# Substitutions in a minibinder against adenylyl-sulfate kinase

A phenylalanine sits in a loop just past the end of a helix in adenylyl-sulfate kinase from Burkholderiaceae, offering its ring to any protein that settles there. Around it lie more nonpolar side chains, a strand with accessible backbone groups and, farther along the site, several arginines.

Target sequence: MSATRGAVIWMAGLSGAGKSTLADALHQRLKEAGHASIVLDGDVLRRGLTANLGFTPEDRTENLRRIAHVATLFMQQGFIAIAAVISPEHRHRCMAREIVGEGFIEVFVNASLKVCEARDVKGLYARARRGEIPNFTGISGPFDVPIGPEVMIETDRVSIEEAVGHLLAHLTALGYLPRERVHGRPRLAK

Starting minibinder, 94 residues: MSEIDLGNYTPEDLQKLIKKIVNNFSKYLDKLDPEDRQEFANFMQFMVKVFSKVDKKGLSEEEKKKVRKEVMKEVLKEEKKLEKKFEKKLKEKQ

Structure prediction before any mutation:
Amino acid sequence: MSATRGAVIWMAGLSGAGKSTLADALHQRLKEAGHASIVLDGDVLRRGLTANLGFTPEDRTENLRRIAHVATLFMQQGFIAIAAVISPEHRHRCMAREIVGEGFIEVFVNASLKVCEARDVKGLYARARRGEIPNFTGISGPFDVPIGPEVMIETDRVSIEEAVGHLLAHLTALGYLPRERVHGRPRLAK
Amino acid sequence: MSEIDLGNYTPEDLQKLIKKIVNNFSKYLDKLDPEDRQEFANFMQFMVKVFSKVDKKGLSEEEKKKVRKEVMKEVLKEEKKLEKKFEKKLKEKQ
Repeated sequence: MSATRGAVIWMAGLSGAGKSTLADALHQRLKEAGHASIVLDGDVLRRGLTANLGFTPEDRTENLRRIAHVATLFMQQGFIAIAAVISPEHRHRCMAREIVGEGFIEVFVNASLKVCEARDVKGLYARARRGEIPNFTGISGPFDVPIGPEVMIETDRVSIEEAVGHLLAHLTALGYLPRERVHGRPRLAK
Repeated sequence: MSEIDLGNYTPEDLQKLIKKIVNNFSKYLDKLDPEDRQEFANFMQFMVKVFSKVDKKGLSEEEKKKVRKEVMKEVLKEEKKLEKKFEKKLKEKQ
């Protein structure tokens, strides 16, 4: 009955890079294809699961640890768990990979700081530039560019639909999704 | 896990609740079709989202306590409803 293996799709990148949009789009495509999935959005979770955590280095680490453990619970039940998080440091992503183990798929959602700041959907970059948000990733806090993510998506260069198609093909090629319909969705990337 | 105060639960209590619900439903999830398993994921998505709304800015502590209580009652009601639905579906498959 649990024939389909679960996975954790760990989407890392700057605020404004398109993580939440990509996560939601991937989720909808998985749902339409009959694959169980859940989105764990870091900004949403900070208002509930991690509401008692701030932005100190220790709190950021604990925030991501909780998300990784929750994602693992879903993965163990055969779900595709999609974590949309900044996870700015190599240590953050290494910790998540260690917690999740087999089935961890790091996706670097890549857009330049300039592009992310121009998008500034939530007004956070403007506030960070005014000094109102300490240690804001990309402005006053570092972002360690992923060295070997399983997937890199350049959101300035591909559409959301193309990015989702690549992710679905990757999952299928690795055996996390069944190869079912050549004419249906998702399609193999190659 | 009946120890959660409906109006005063902590984020750590929510983490424990999530784990308890996933573990409780594991006995159903192994036997259900992917579409039904997605229904469980949709419930968990709902739960995560509705709990994230409890601490909206502009609410007093008493208002937050009331909202927490109402949200928790809704979550537990939906959990029961979903469990009954899955039990029925498993009987229909046998």

That phenylalanine is the target's F79. The binder approaches with two helices: helix 1 runs from the target's N52 past R66 and L73 to F79, while helix 2 returns along the strand at S37 to V39 and reaches R47. All structures and changes in binding described here are computed, and none has been checked by experiment. Each step alters the incumbent, meaning the best design so far, and is judged against it.

## Step 1: P34E

The binder's P34, in helix 2, only grazes the target's G34. With P34E in place, predicted binding is stronger than for the starting design, and the variant becomes the incumbent. The glutamate forms a hydrogen bond to the backbone of the target's A36. The gain plausibly comes from a longer, polar side chain engaging a loop that proline hardly reaches.

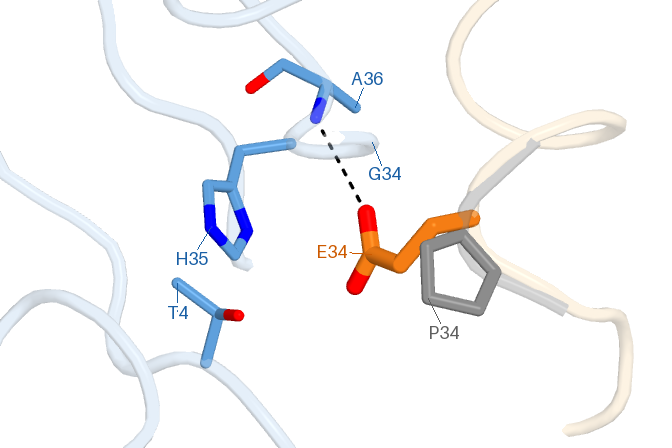
P34E beside the target's T4, G34, H35 and A36, with the old side chain in gray, the new one in orange and target residues in blue. The close-ups each come from a single predicted structure, whose polar contacts are dashed; the description keeps to bonds found in a majority of the models.

## Step 2: S52Q

Farther along helix 2, S52 rests against the target's V44 and R47. As a variant of the incumbent, S52Q is predicted to be a weaker binder, so serine stays. Glutamine keeps both neighbors and adds a hydrogen bond to the V44 backbone. That bond may not repay the cost of fitting and ordering a larger, flexible side chain.

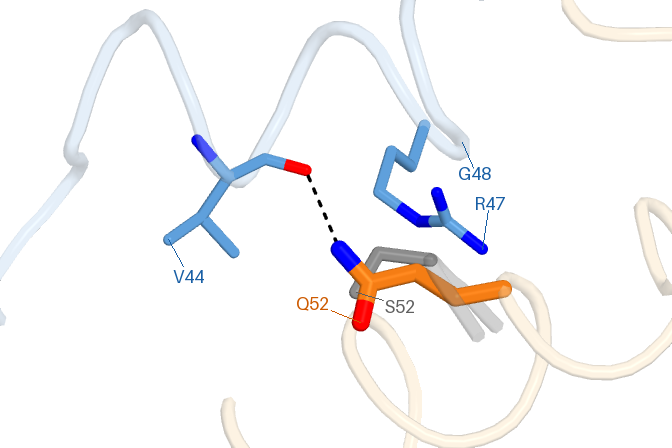
S52Q with the target's V44, R47 and G48.

## Step 3: P11L

P11, early in helix 1, lies against the target's loop residue N52. The prediction for P11L is that binding is sharply down, and the incumbent stands. The variant cannot be placed reliably on the target, so its contacts are unknown. Proline's compact ring may suit the loop, or its rigid backbone may help to start the helix.

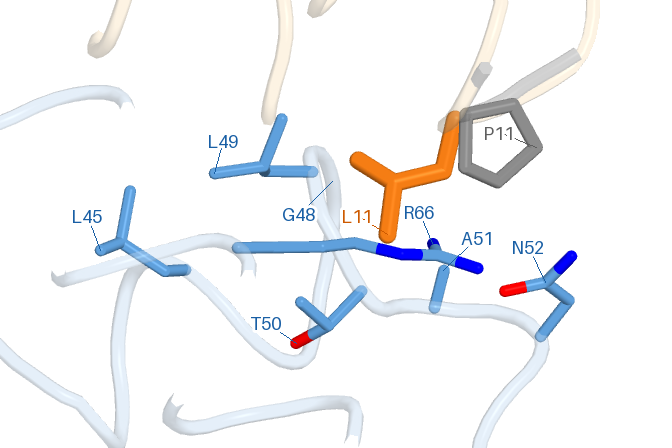
P11L laid onto the incumbent's pose, near the target's L49, A51, N52 and R66.

## Step 4: Q15E and S52A

Q15 in helix 1 touches the target's L49, and S52 in helix 2 touches V44 and R47. The variant carrying Q15E and S52A is expected to bind better, and both substitutions are carried forward.

E15 keeps L49, leans on R66 and forms salt bridges with the target's R65 and R66, although the like-charged E62 is close. A52 retains only R47. Elsewhere, the binder's E12, I18 and V22 gain contact with R66, V70 and L73, respectively. Charge pairing with the arginines is an attractive explanation, but the share of each substitution cannot be separated.

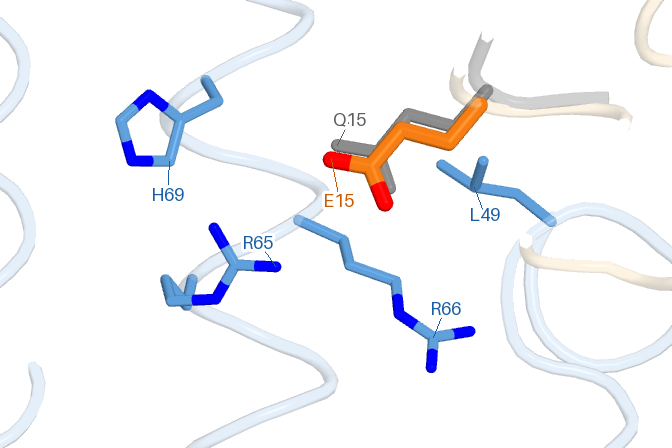
Q15E with the target's L49, R65, R66 and H69.

## Step 5: V22L and R37K

V22 in helix 1 meets the target's L73 and Q77. R37 in helix 2 lies over G78 and F79 and hydrogen-bonds to the backbone of Q77 and G78. Together, V22L and R37K make modelled binding weaker, and neither is kept.

L22 exchanges Q77 for F74, while K37 merely brushes A36 and Q77 to F79. The binder's E12 and E15 also lose their packing against R66, and E15 is no longer close to E62. Lysine probably cannot reproduce the backbone bonds of arginine's broad guanidinium group, though the leucine may also contribute.

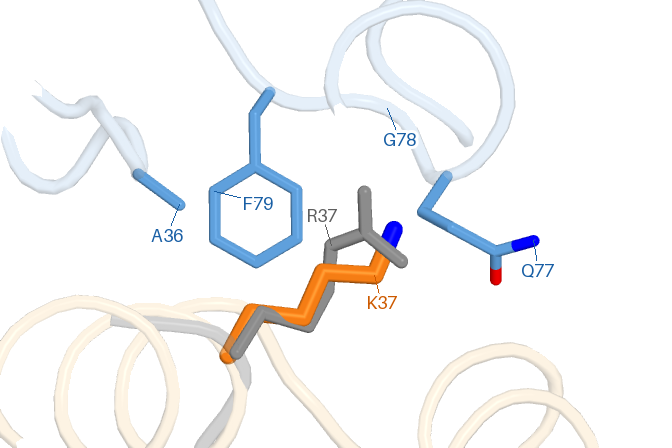
R37K with the target's A36, Q77, G78 and F79.

## Step 6: L14N

L14 in helix 1 sits against the target's G48. With L14N in place, computed binding is weaker than for the incumbent, which keeps its leucine. Asparagine bonds to the G48 backbone and touches L49, and the binder's E12 and F40 gain packing against N52 and F74, respectively. However, E12 and E15 both lose their salt bridges to R66. The local hydrogen bond seems to come at the expense of more valuable charge pairs.

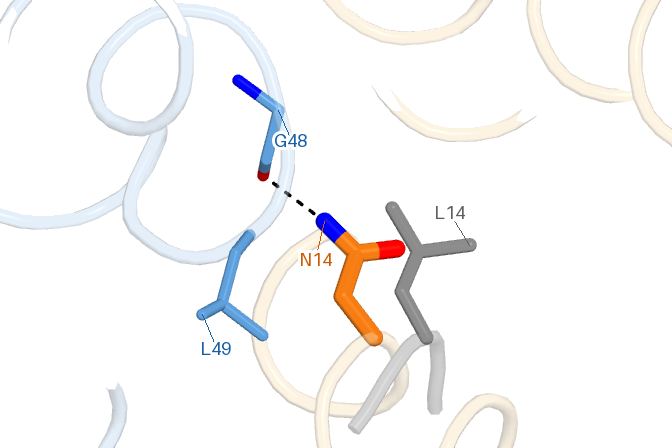
L14N with the target's G48 and L49.

## Step 7: K19R and Q45I

K19 in helix 1 contacts the target's L73. Q45 in helix 2 lies along I38 and V39 and hydrogen-bonds to the V39 backbone. With K19R and Q45I, the design is predicted to be a far weaker binder and is set aside. No dependable bound arrangement emerges. Isoleucine's side chain cannot hydrogen-bond to the strand, which is a likely liability, but an effect of K19R cannot be excluded.

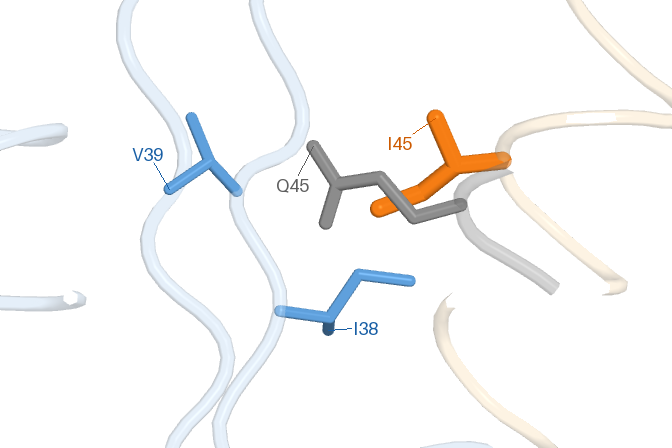
Q45I with the target's I38 and V39.

## Step 8: P11D and A41I

The binder's P11 touches the target's N52, and A41 in helix 2 faces F79. For P11D with A41I, the computed call is that binding is far down, leaving the incumbent unchanged. The modelled complex is too uncertain to supply contacts. Losing the proline may hurt as it does in step 3, and a branched isoleucine may crowd F79; either could account for the result.

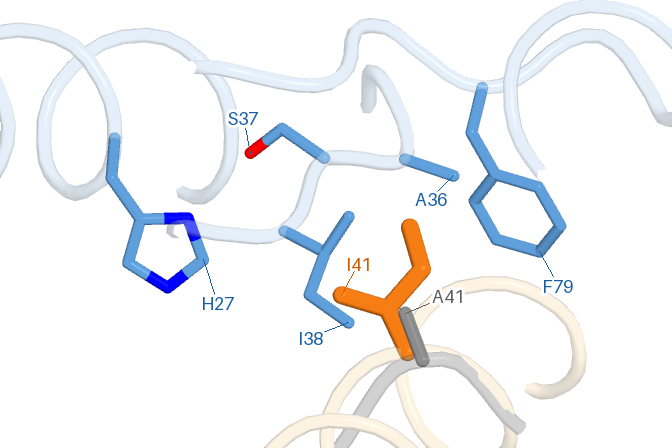
A41I superimposed on the incumbent's pose, near the target's A36, S37, I38 and F79.

## Step 9: P11K and E34P

P11 still rests on the target's N52. The binder's E34 now touches and hydrogen-bonds to T4, in addition to its bond with the A36 backbone. The variant with P11K and E34P is expected to bind much worse and is dropped. Its position on the target is unresolved. E34P undoes the favorable substitution of step 1, while P11K removes the proline from helix 1, so both plausibly contribute.

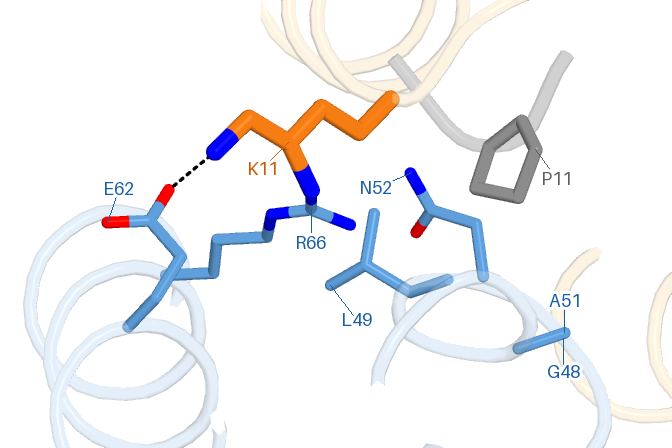
P11K with the target's A51, N52, E62 and R66.

## Step 10: A41L

A41 presents only a methyl group to the target's F79. A41L makes predicted binding much weaker, so alanine remains. There is no trustworthy model of the new contacts, but this time the loss belongs to position 41 alone. Helix 2 probably passes too close to the target here to admit leucine, however well its nonpolar character would suit an aromatic ring.

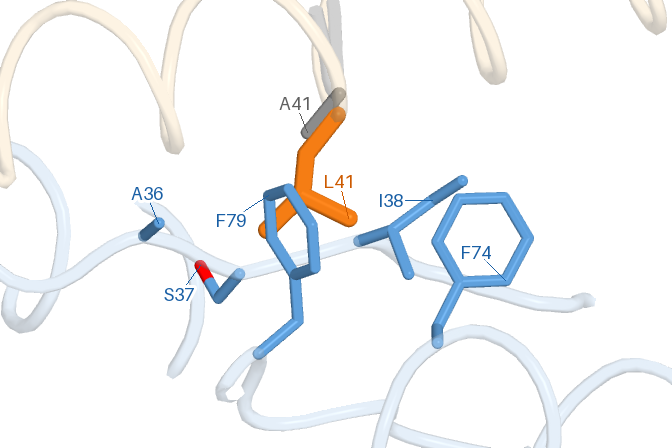
A41L laid onto the incumbent's pose, near the target's A36, I38, F74 and F79.

## Step 11: A41G

The same alanine, in contact with the target's F79, now loses its methyl group. With A41G in place, modelled binding is stronger than for the incumbent, and glycine is carried forward.

G41 makes only glancing contact with I38 and F79. The binder's R37 gains contact with A36 but loses its bond to the G78 backbone, while L29 leaves F79 and Q45 leaves I38. These contacts do not explain the gain. Relief of crowding is a reasonable inference, consistent with the results for leucine and isoleucine.

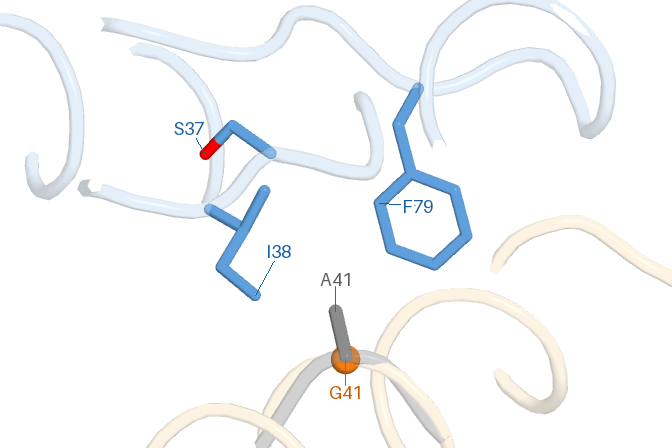
A41G with the target's S37, I38 and F79.

## Step 12: P11I

In the new incumbent, P11 nestles against the target's A51 and N52. The P11I variant is computed to be a much weaker binder, and proline is retained. No convincing placement is found for it. Since isoleucine and leucine each fare badly on their own, proline's value appears to lie in its shape or backbone constraint more than in its nonpolar character.

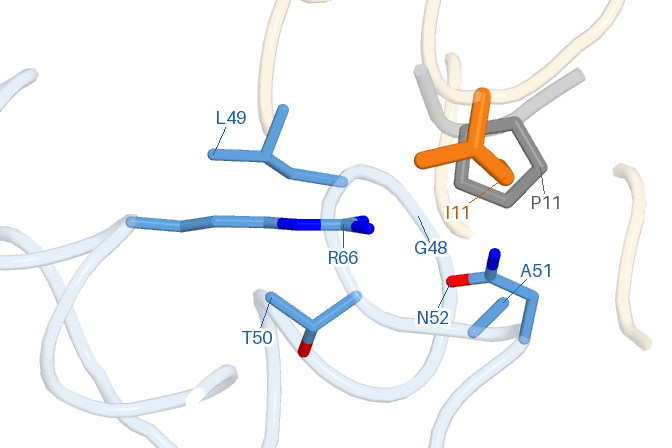
P11I beside the target's loop from G48 to N52, with R66.

## Step 13: Q38N

Q38 in helix 2 touches the target's K31 and A36 and hydrogen-bonds to the S37 backbone. The prediction for Q38N is that binding falls steeply, so glutamine stays. Asparagine keeps only the A36 contact. It carries the same amide on a chain one methylene shorter, which suggests that reach is what matters here.

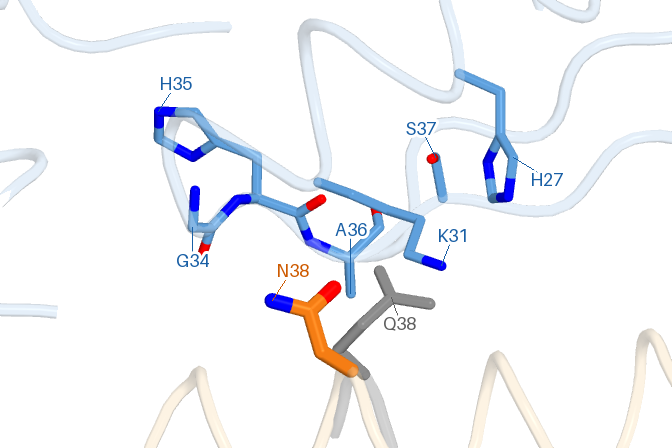
Q38N with the target's K31, A36 and S37.

## Step 14: Q45N and A52W

On helix 2, Q45 touches the target's V39 and bonds to its backbone, while A52 meets R47. The variant with Q45N and A52W is expected to bind far worse and is not adopted. It yields no reliable complex to inspect. The shorter amide may fall short of the strand, and tryptophan may be too bulky where glutamine is already unfavorable, but the two effects are confounded.

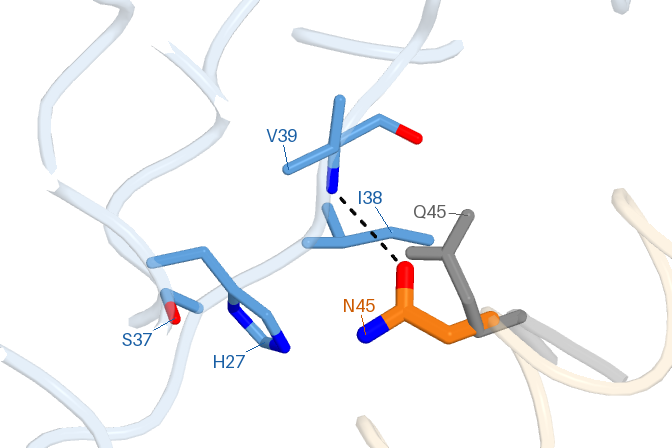
Q45N with the target's H27, S37, I38 and V39.

## Step 15: L29F

L29, late in helix 1, contacts the target's Q77. L29F makes computed binding weaker, and the incumbent holds. Phenylalanine touches the same Q77 and finds no new partner, so the contacts leave the loss unexplained.

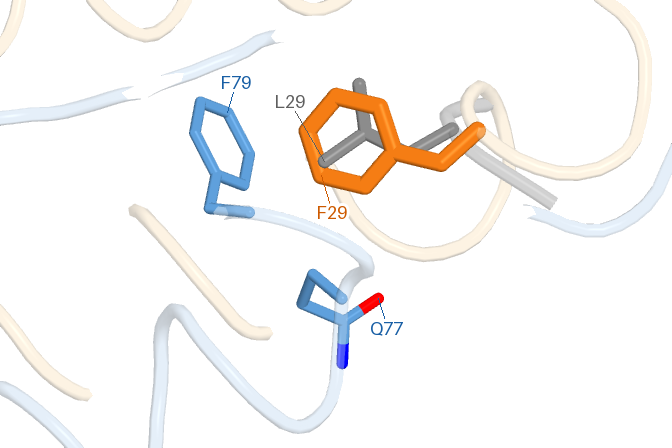
L29F with the target's Q77 and F79.

## Step 16: V48F

V48 in helix 2 rests on the target's L45. With V48F in place, predicted binding is stronger than for the incumbent, and the substitution is kept. The ring retains L45 and extends to L40 and F74, while the binder's Q45 regains I38. Phenylalanine probably fills a nonpolar space that valine leaves partly empty.

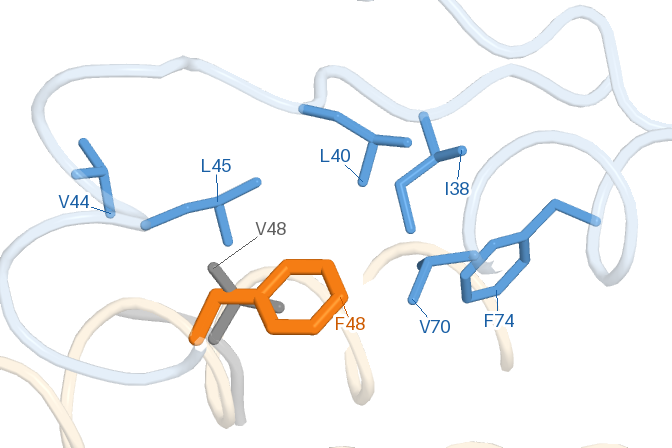
V48F among the target's I38, L40, L45, V70 and F74.

## The design with Q15E, P34E, A41G, V48F and S52A

The best design of the series is the one from step 16. It is predicted to bind far better than the start, and its interface is modelled with confidence.

Final sequence: MSEIDLGNYTPEDLEKLIKKIVNNFSKYLDKLDEEDRQEFGNFMQFMFKVFAKVDKKGLSEEEKKKVRKEVMKEVLKEEKKLEKKFEKKLKEKQ

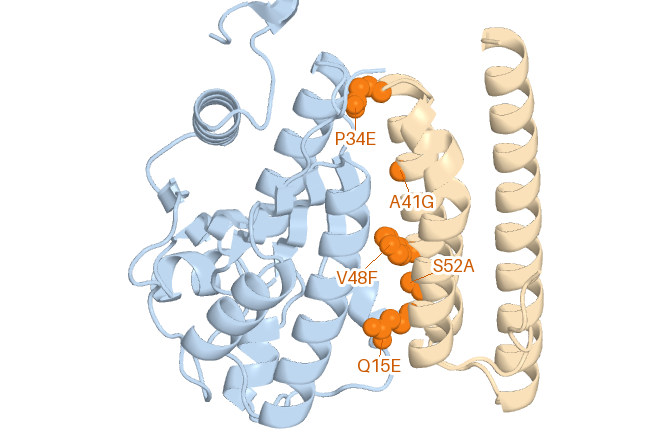
The whole final complex, with the target in pale blue, the binder in pale orange and the side chains that differ from the start as orange spheres.

## What this target wants from a binder

The predictions favor nonpolar cover for the target's L40, L45, V70, L73, F74 and F79. The binder supplies it through I18, V22, F40, M44 and an aromatic ring at position 48. Added bulk is not favored everywhere: position 41 does best as glycine, position 29 prefers leucine to phenylalanine, and position 52 appears to suit a small residue.

Around that surface, the predictions favor polar side chains long enough to reach the target's backbone: E34 to A36, R37 to Q77, Q38 to S37 and Q45 to V39. Single substitutions support this at positions 34 and 38, whereas the evidence at 37 and 45 comes from paired ones.

On helix 1, they favor proline at 11 against the target's N52 loop, leucine at 14 and, by inference, glutamates at 12 and 15 facing the R65 and R66 pair. The changes to avoid for predicted binding are replacing that proline, enlarging position 41, shortening the side chains that bond to the backbone, and gaining a hydrogen bond at the cost of the salt bridges to R66.